Side-chain substitutions in a minibinder for alkaline shock protein 23

The target is alkaline shock protein 23 from Oscillospiraceae.

Target sequence: MGESREYMTLPEENGSINISEEVIASIAVGAVREVEGVSGMMTAMGNSVTDLMNNRKNAQKSAKGVKIDATGAALTLDLYLTVEYGHPIPEVAENAQRAVMSSVEAMTGCAVEKVNIHVGGVTLN

Starting binder sequence: DGYFFEDGELYIPSIISVKVGDNIIIVIVGRLDFRGLSKKEIRKKFEMHLKIMREILAQIKERYPNYEIETDWSEKISREAIKDFLKSQ

Predicted complex (target, then binder):
């Protein structure tokens, strides 16, 4: 019945290896930290002002600022980050998408269908 | 009217999103923390927020000129929000 998998399974010669969401999230954070203009990660945020308020009052369960949907054969990742003022947000977001997709695929062998970028703050110098 | 305030913080509609292929870029920067600030400082911080929102929208429109941009942000509503907030203080 309805499945939210904590692991992606990779085929192996003598069995399978499960890769945890925690490992995938750590890879994603490491990749995005290398992107120029990213100033930090945020806990997951919603898509409305009410969701922002709820996140302030209620802690999100994802402490790394990454939400992973592994229910299909390919991953969907949502990253919640801040951008340093003076860096164009579209360029930072696109660079983050590429870095995360490349690193997750390279390190885990899991296919990544999409990487969604949520900019929840702009930090000032 | 889409905005509210609590404990010295103002929450303003400030979502800008664009779908590029299967991927989504979304900007949500509508929480303004005014705790401990004078009215002059609050106004200065608010005007910086407007500047940043205008720049973000311009950047997205320039980068994605043929894409539909969805937003609930408006300068008019934002200015109504700060006016009401300052009256409540």
């Amino acid at each position: 019945m309805g499945e939210s998998r904590e692991y992606m399974t990779l085929p192996e010669e003598n069995g399978s290896i499960n890769i945890s969401e925690e490992v995938i999230a750590s890879i994603a954070v490491g990749a995005v930290r290398e992107v120029e203009g990213v100033s930090g990660m945020m806990t997951a945020m919603g898509n409305s002002v009410t969701d922002l308020m709820n996140n302030r009052k209620n802690a999100q369960k994802s402490a790394k600022g990454v939400k992973i949907d592994a229910t299909g054969a390919a991953l969907t990742l949502d990253l919640y980050l801040t951008v340093e003022y003076g860096h164009p947000i579209p360029e930072v977001a696109e660079n983050a998408q590429r870095a995360v997709m490349s690193s997750v695929e390279a390190m885990t062998g899991c296919a990544v269908e999409k990487v969604n970028i949520h900019v929840g703050g702009v930090t000032l110098n | 009217d889409g905005y509210f305030f609590e404990d010295g913080e103002l929450y303003i509609p400030s979502i800008i999103s664009v779908k590029v292929g299967d991927n989504i870029i979304i900007v949500i920067v509508g929480r303004l923390d005014f705790r401990g600030l004078s009215k002059k400082e609050i106004r200065k911080k608010f005007e910086m927020h407007l500047k940043i929102m205008r720049e973000i929208l311009a950047q997205i429109k320039e980068r994605y000129p043929n894409y539909e941009i969805e937003t609930d942000w408006s300068e008019k509503i934002s200015r109504e929000a700060i006016k009401d907030f300052l009256k409540s203080q």

All structures and binding outcomes described here are computed predictions, not measurements.

What does I12N + E55Q do to the starting binder? Its loop residue I12 only grazes target V49, while E55, in its first helix, lies against target Y85 and hydrogen-bonds to it.

Prediction: Binding is greatly reduced, and the variant cannot be placed reliably on the target. Either the loss of a hydrophobic side chain at 12 or the loss of charge at 55 could be responsible.

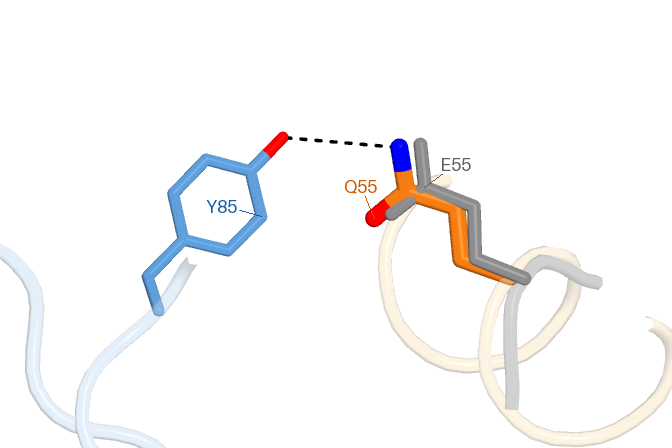
E55Q beside target Y85, with the old side chain in gray, the new one in orange and the target in blue. Each close-up shows one of several predicted models, with close polar atoms joined by dashes; the text counts only contacts that most of the models share.

How does the binder respond to E6V? E6, on its first strand, forms a salt bridge with target R56.

Prediction: Binding is essentially unchanged, and the starting design remains the current lead. V6 has no lasting target contact, and binder E9 and Y11 also let go of target R56, which suggests that these polar links contribute little.

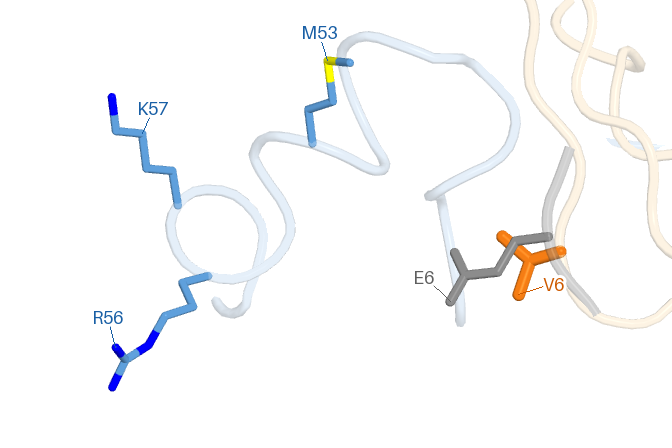
E6V with target M53, R56 and K57.

What follows from R31D + E55M? Binder strand residue R31 sits near the like charge of target R56, and E55 contacts target Y85.

Prediction: The pair strongly destabilizes the complex, leaving no dependable bound arrangement. Any relief of charge repulsion is apparently outweighed, though the cost cannot be assigned to either substitution alone.

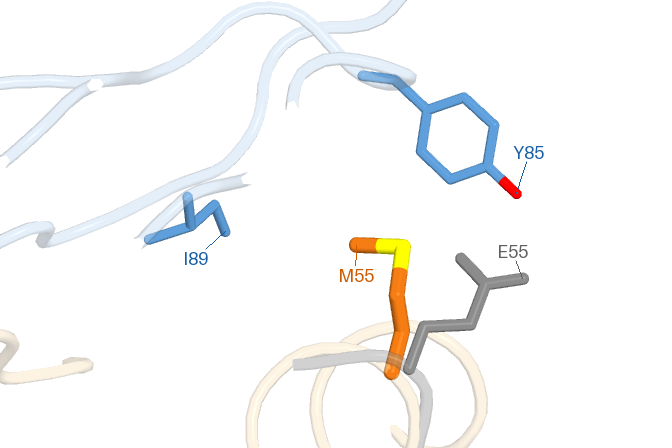
E55M with target Y85 and I89.

Does K51A alter binding? K51, in the binder's first helix, makes only glancing contact with target Y85.

Prediction: The substitution is highly damaging. A51 has no steady hold on the target, and binder E55 loses both its hydrogen bond and its packing with target Y85. The lysine may help organize this patch, perhaps through its attraction to E55 one helical turn away.

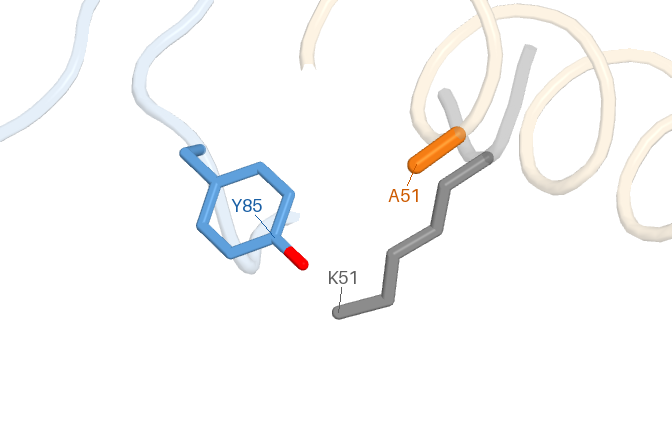
K51A with target Y85.

What happens with G2I + Y64H, both in binder loops? G2 brushes target V49, while Y64 rests on target P90 and E94 and hydrogen-bonds to the latter.

Prediction: Binding is severely impaired, and no reliable complex emerges. Histidine may lack the reach of tyrosine, or isoleucine may not suit a backbone shape that glycine allows. This variant cannot separate the two.

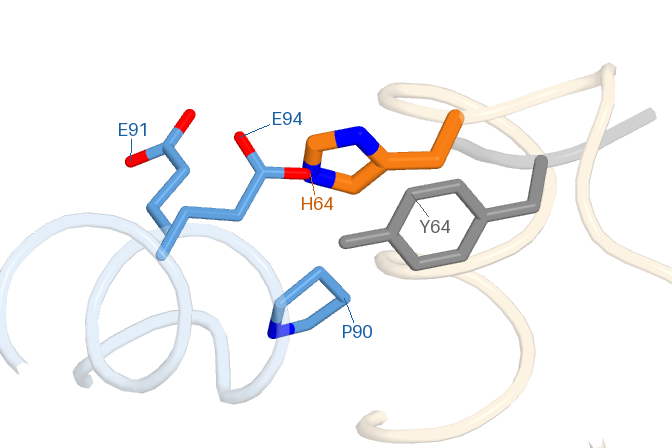
Y64H, laid onto the earlier design's pose, with target P90, E91 and E94.

What if the charge at binder position 51 is reversed with K51E? The lysine being replaced lies at the fringe of target Y85.

Prediction: Binding is sharply reduced. E51 makes no persistent contact. Elsewhere, binder V27 gains packing on target V119, while binder P13 and I15 lose theirs on target V49 and N47. Since alanine and glutamate both do badly, the lysine's positive charge probably matters more than its slight contact implies.

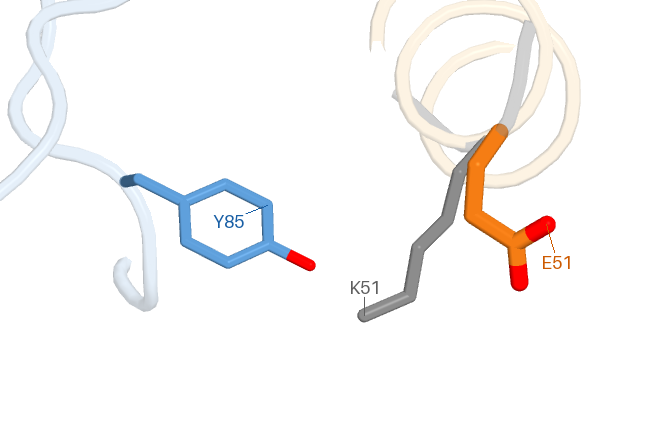
K51E with target Y85.

How does I24E fare? I24 lies on the binder's fourth strand, where its backbone hydrogen-bonds to target N116 and I117 and it packs against N116.

Prediction: Binding is improved, and this variant becomes the current lead. E24 keeps the same contacts, binder V27 settles against target V119, and binder I15 loses target N47. A polar side chain may be a better neighbor for the amide of target N116, although the contacts do not clearly explain the gain.

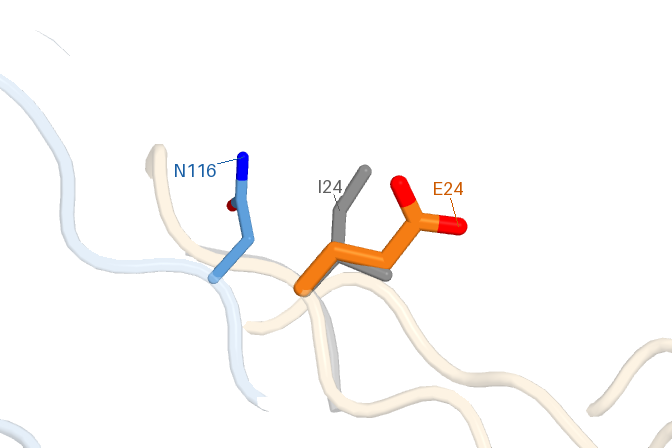
I24E with target N116.

What is the effect of V29R? In the current lead, V29 sits in the loop just after the fourth strand, against target G120 and G121.

Prediction: The substitution destabilizes the complex. R29 only skims target G120, G121 and V122, and the lost contacts include binder V27 with target V119 and binder M48 with target Y85. A long, charged side chain seems a poor match for this patch of glycine and valine.

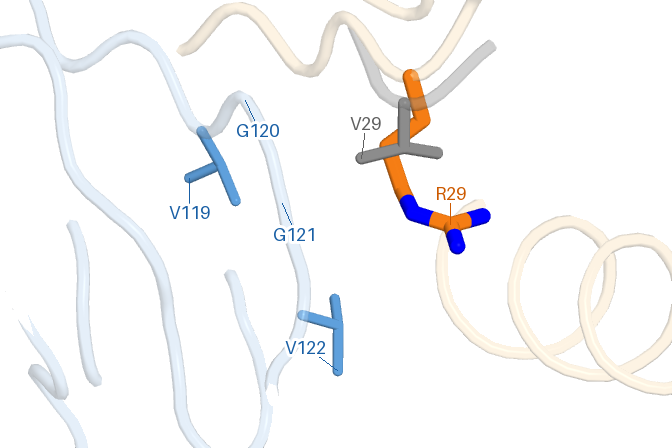
V29R with target V119, G120, G121 and V122.

What comes of removing two acidic side chains with E9V + D22K? E9, on the binder's second strand, has no stable target contact in the current lead, and loop residue D22 leans on target K114.

Prediction: The pair is advantageous and joins I24E in the current lead. V9 stays clear of the target, and K22 lightly touches target E113, K114 and N116. Lysine could complement the acidic E113, but such faint contacts do not establish which substitution helps.

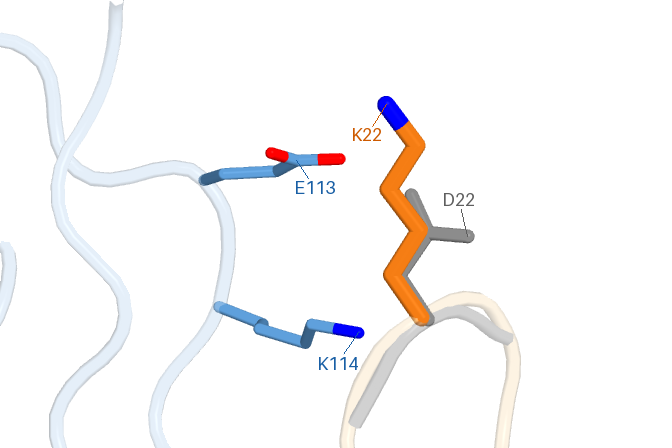
D22K with target E113 and K114.

Does D1P make a difference? The binder's first residue has only marginal contact with target M53.

Prediction: Proline is tolerated, but brings no clear gain and is not kept. It touches target M53 just as lightly, as might be expected of a chain end that contributes little.

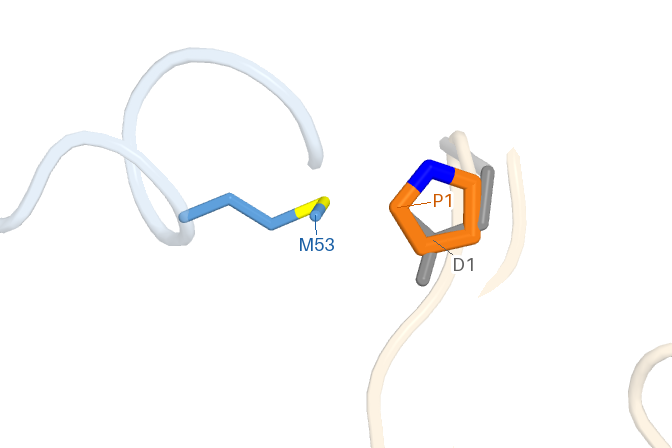
D1P with target M53.

How does I52W + Y64K compare with the current lead? I52, in the binder's first helix, nestles against target Y85 and V122, while Y64 covers target P90 and hydrogen-bonds to E94.

Prediction: Binding is greatly reduced. W52 spreads over target Y85, I89, V119, G121 and V122, but K64 loses hold of the target, and binder Y67 hydrogen-bonds to target E94 instead. Losing the tyrosine may be the cause, or tryptophan may be too bulky. Wider contact at one position does not guarantee a better design.

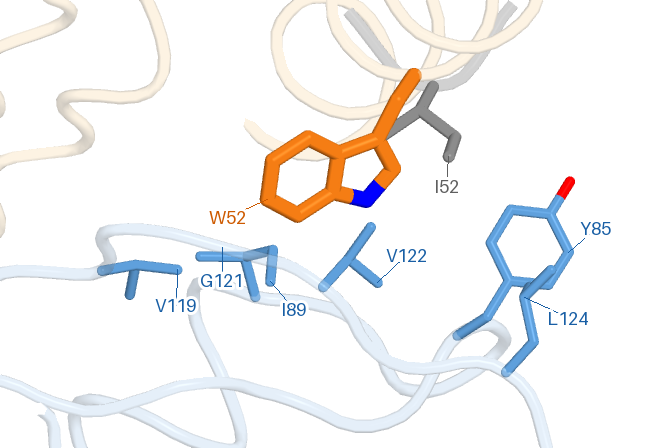
I52W with target Y85, I89, V119, G121, V122 and L124.

And what of V27F + Y64S? V27, on the binder's fourth strand, meets target I89 and V119, and Y64 again starts on target P90 and E94.

Prediction: This combination is very damaging. F27 retains the valine's partners and adds target P90, whereas S64 makes no sustained contact. All three variants that replace Y64 do much worse, which points to a need for the tyrosine, though each carries a second substitution.

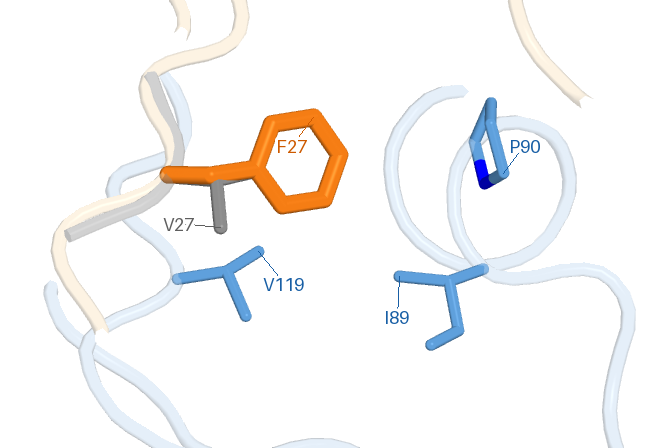
V27F with target I89, P90 and V119.

What results from enlarging two hydrophobic side chains with V29L + I60F? Binder V29 lies on target G120 and G121, and I60, in the first helix, scarcely reaches target P90.

Prediction: Together they stabilize the complex, and both enter the current lead. L29 extends its packing to target V122, and F60 rests on target I89 and P90. Binder K22 now lies against target E113 and K114, with a salt bridge to E113. The larger side chains probably fill spare room along nonpolar surfaces, although their separate shares are unknown.

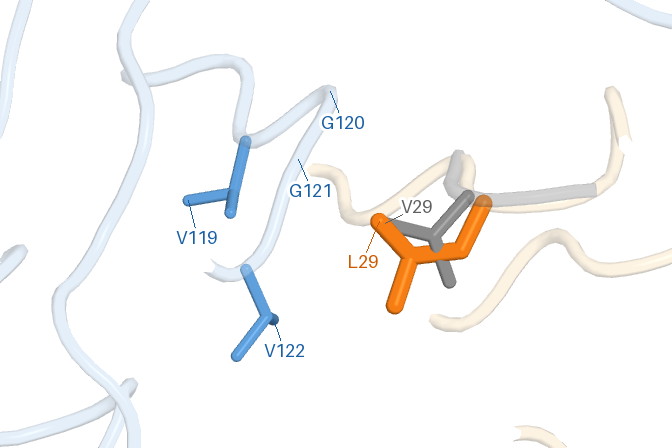
V29L with target V119, G120, G121 and V122.

Where does K22N + R35K leave the binder? K22 has its salt bridge to target E113 and its packing on K114, while R35, in another binder loop, has no regular target partner.

Prediction: Binding is about unchanged, so the current lead stays. N22 keeps only light contact with target E113, K114 and N116, and binder E6 regains a salt bridge to target R56. The charge pair at position 22 appears dispensable.

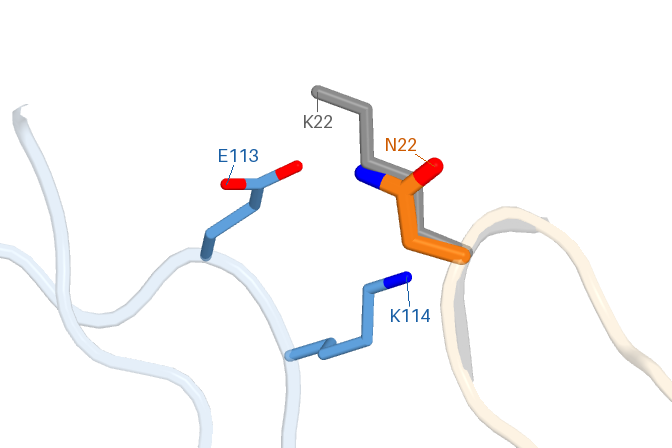
K22N with target E113 and K114.

What does V9I + I82F bring? Neither V9, on the binder's second strand, nor I82, in its second helix, consistently touches the target.

Prediction: The pair is tolerated without benefit and is not carried forward. Both new side chains also remain off the interface, which likely explains the neutral result.

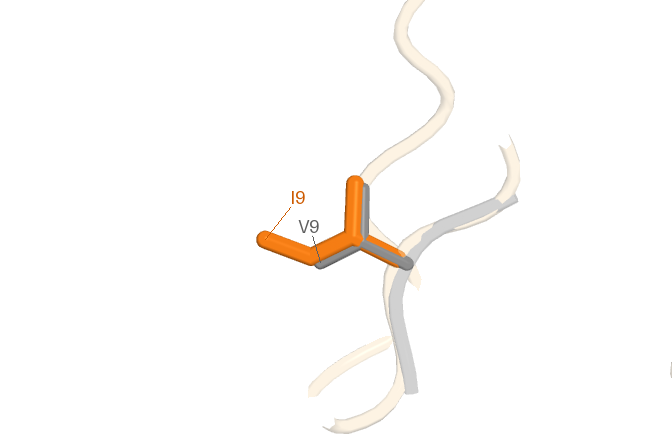
V9I, with no target residue near enough to be drawn.

How does E24L affect the complex? Binder E24 packs against target N116 and uses its backbone to hydrogen-bond with target Q97, N116 and I117.

Prediction: Binding is effectively unchanged, and E24 stays. L24 preserves the contacts with target N116 and I117 but loses the bond to Q97. Since leucine does as well as glutamate here, charge is unlikely to be the whole reason for the earlier gain over isoleucine. Side-chain shape may play a part.

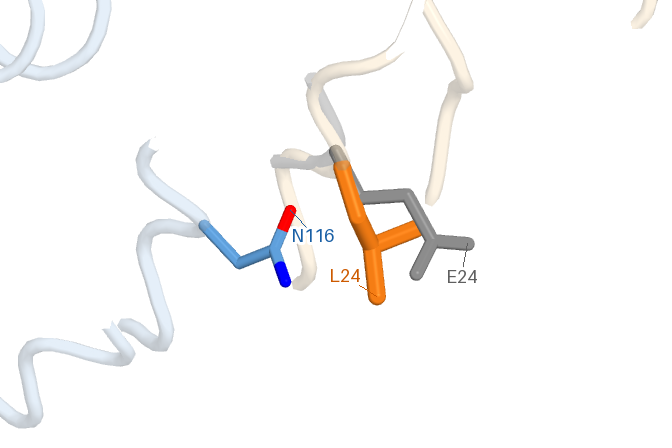
E24L with target N116.

What is expected of Y3L + E55I? Binder loop residue Y3 just brushes target V49, and helical E55 both packs against and hydrogen-bonds to target Y85.

Prediction: The substitutions are tolerated, but do not displace the current lead. L3 leaves the target, and I55 lies on target Y85 without a hydrogen bond. Binder M48 loses target Y85 and L124, while binder I28 and R31 gain target S48 and N47. The hydrogen bond thus seems optional in this lead, and the earlier losses with E55Q and E55M may owe more to their companions, I12N and R31D.

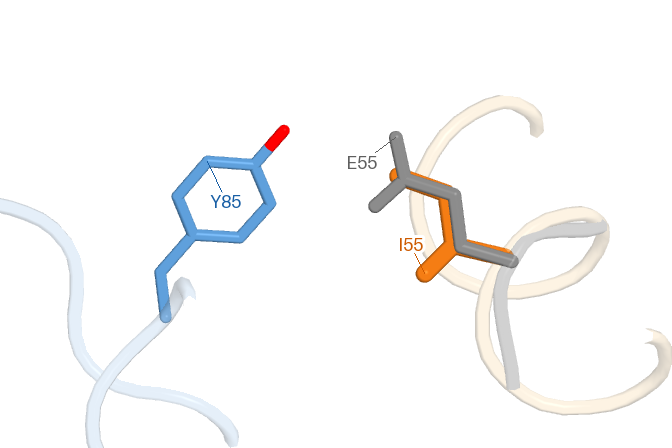
E55I with target Y85.

Does K22Q on its own shift binding? The binder's lysine lies along target E113 and K114 and pairs with the charge of E113.

Prediction: Binding is roughly unchanged, and K22 is retained. Q22 only grazes target E113, K114 and N116, and binder K51 loses a hydrogen bond to target Y85. Two neutral amides now match lysine, so any benefit from D22K may have come from removing the aspartate.

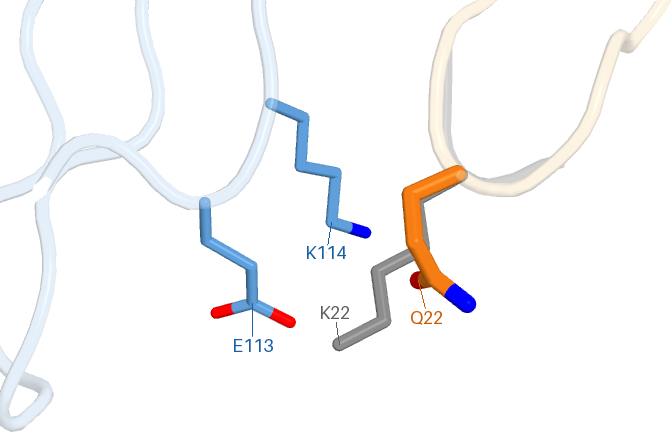
K22Q with target E113 and K114.

The best design overall carries E9V + D22K + I24E + V29L + I60F. Its predicted binding is greatly improved over the start, and its interface is modelled with confidence.

Final binder sequence: DGYFFEDGVLYIPSIISVKVGKNEIIVILGRLDFRGLSKKEIRKKFEMHLKIMREILAQFKERYPNYEIETDWSEKISREAIKDFLKSQ

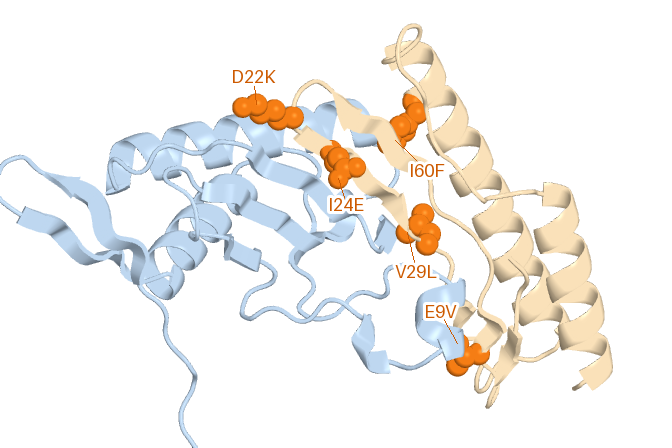
The whole final complex, with the target in pale blue, the binder in pale orange and the side chains that differ from the start as orange spheres.

The predictions favor a binder that pairs one strand with the target's and lays a helix alongside. Binder residues 24, 26 and 28 supply backbone hydrogen bonds to target I117 and V119, with hydrophobic packing from I25 through I28. Position 24 accepts glutamate or leucine, and nearby position 22 accepts lysine or a neutral amide. Leucine at 29, over target G120 to V122, and phenylalanine at 60, on target I89 and P90, are favored as a pair.

Along the helix and the loop after it, the favored designs keep lysine at 51 and isoleucine at 52 beside target Y85, where binder position 55 can be glutamate or isoleucine. They also keep tyrosine at 64 on target P90 and E94, supported by binder Q59 and R63, which are not varied here. Salt bridges to target R56 and E113 appear to add little. The predictions argue most directly against replacing binder K51 or placing arginine at 29. On the weaker evidence of paired substitutions, they also discourage giving up Y64, making position 12 polar or making position 31 acidic.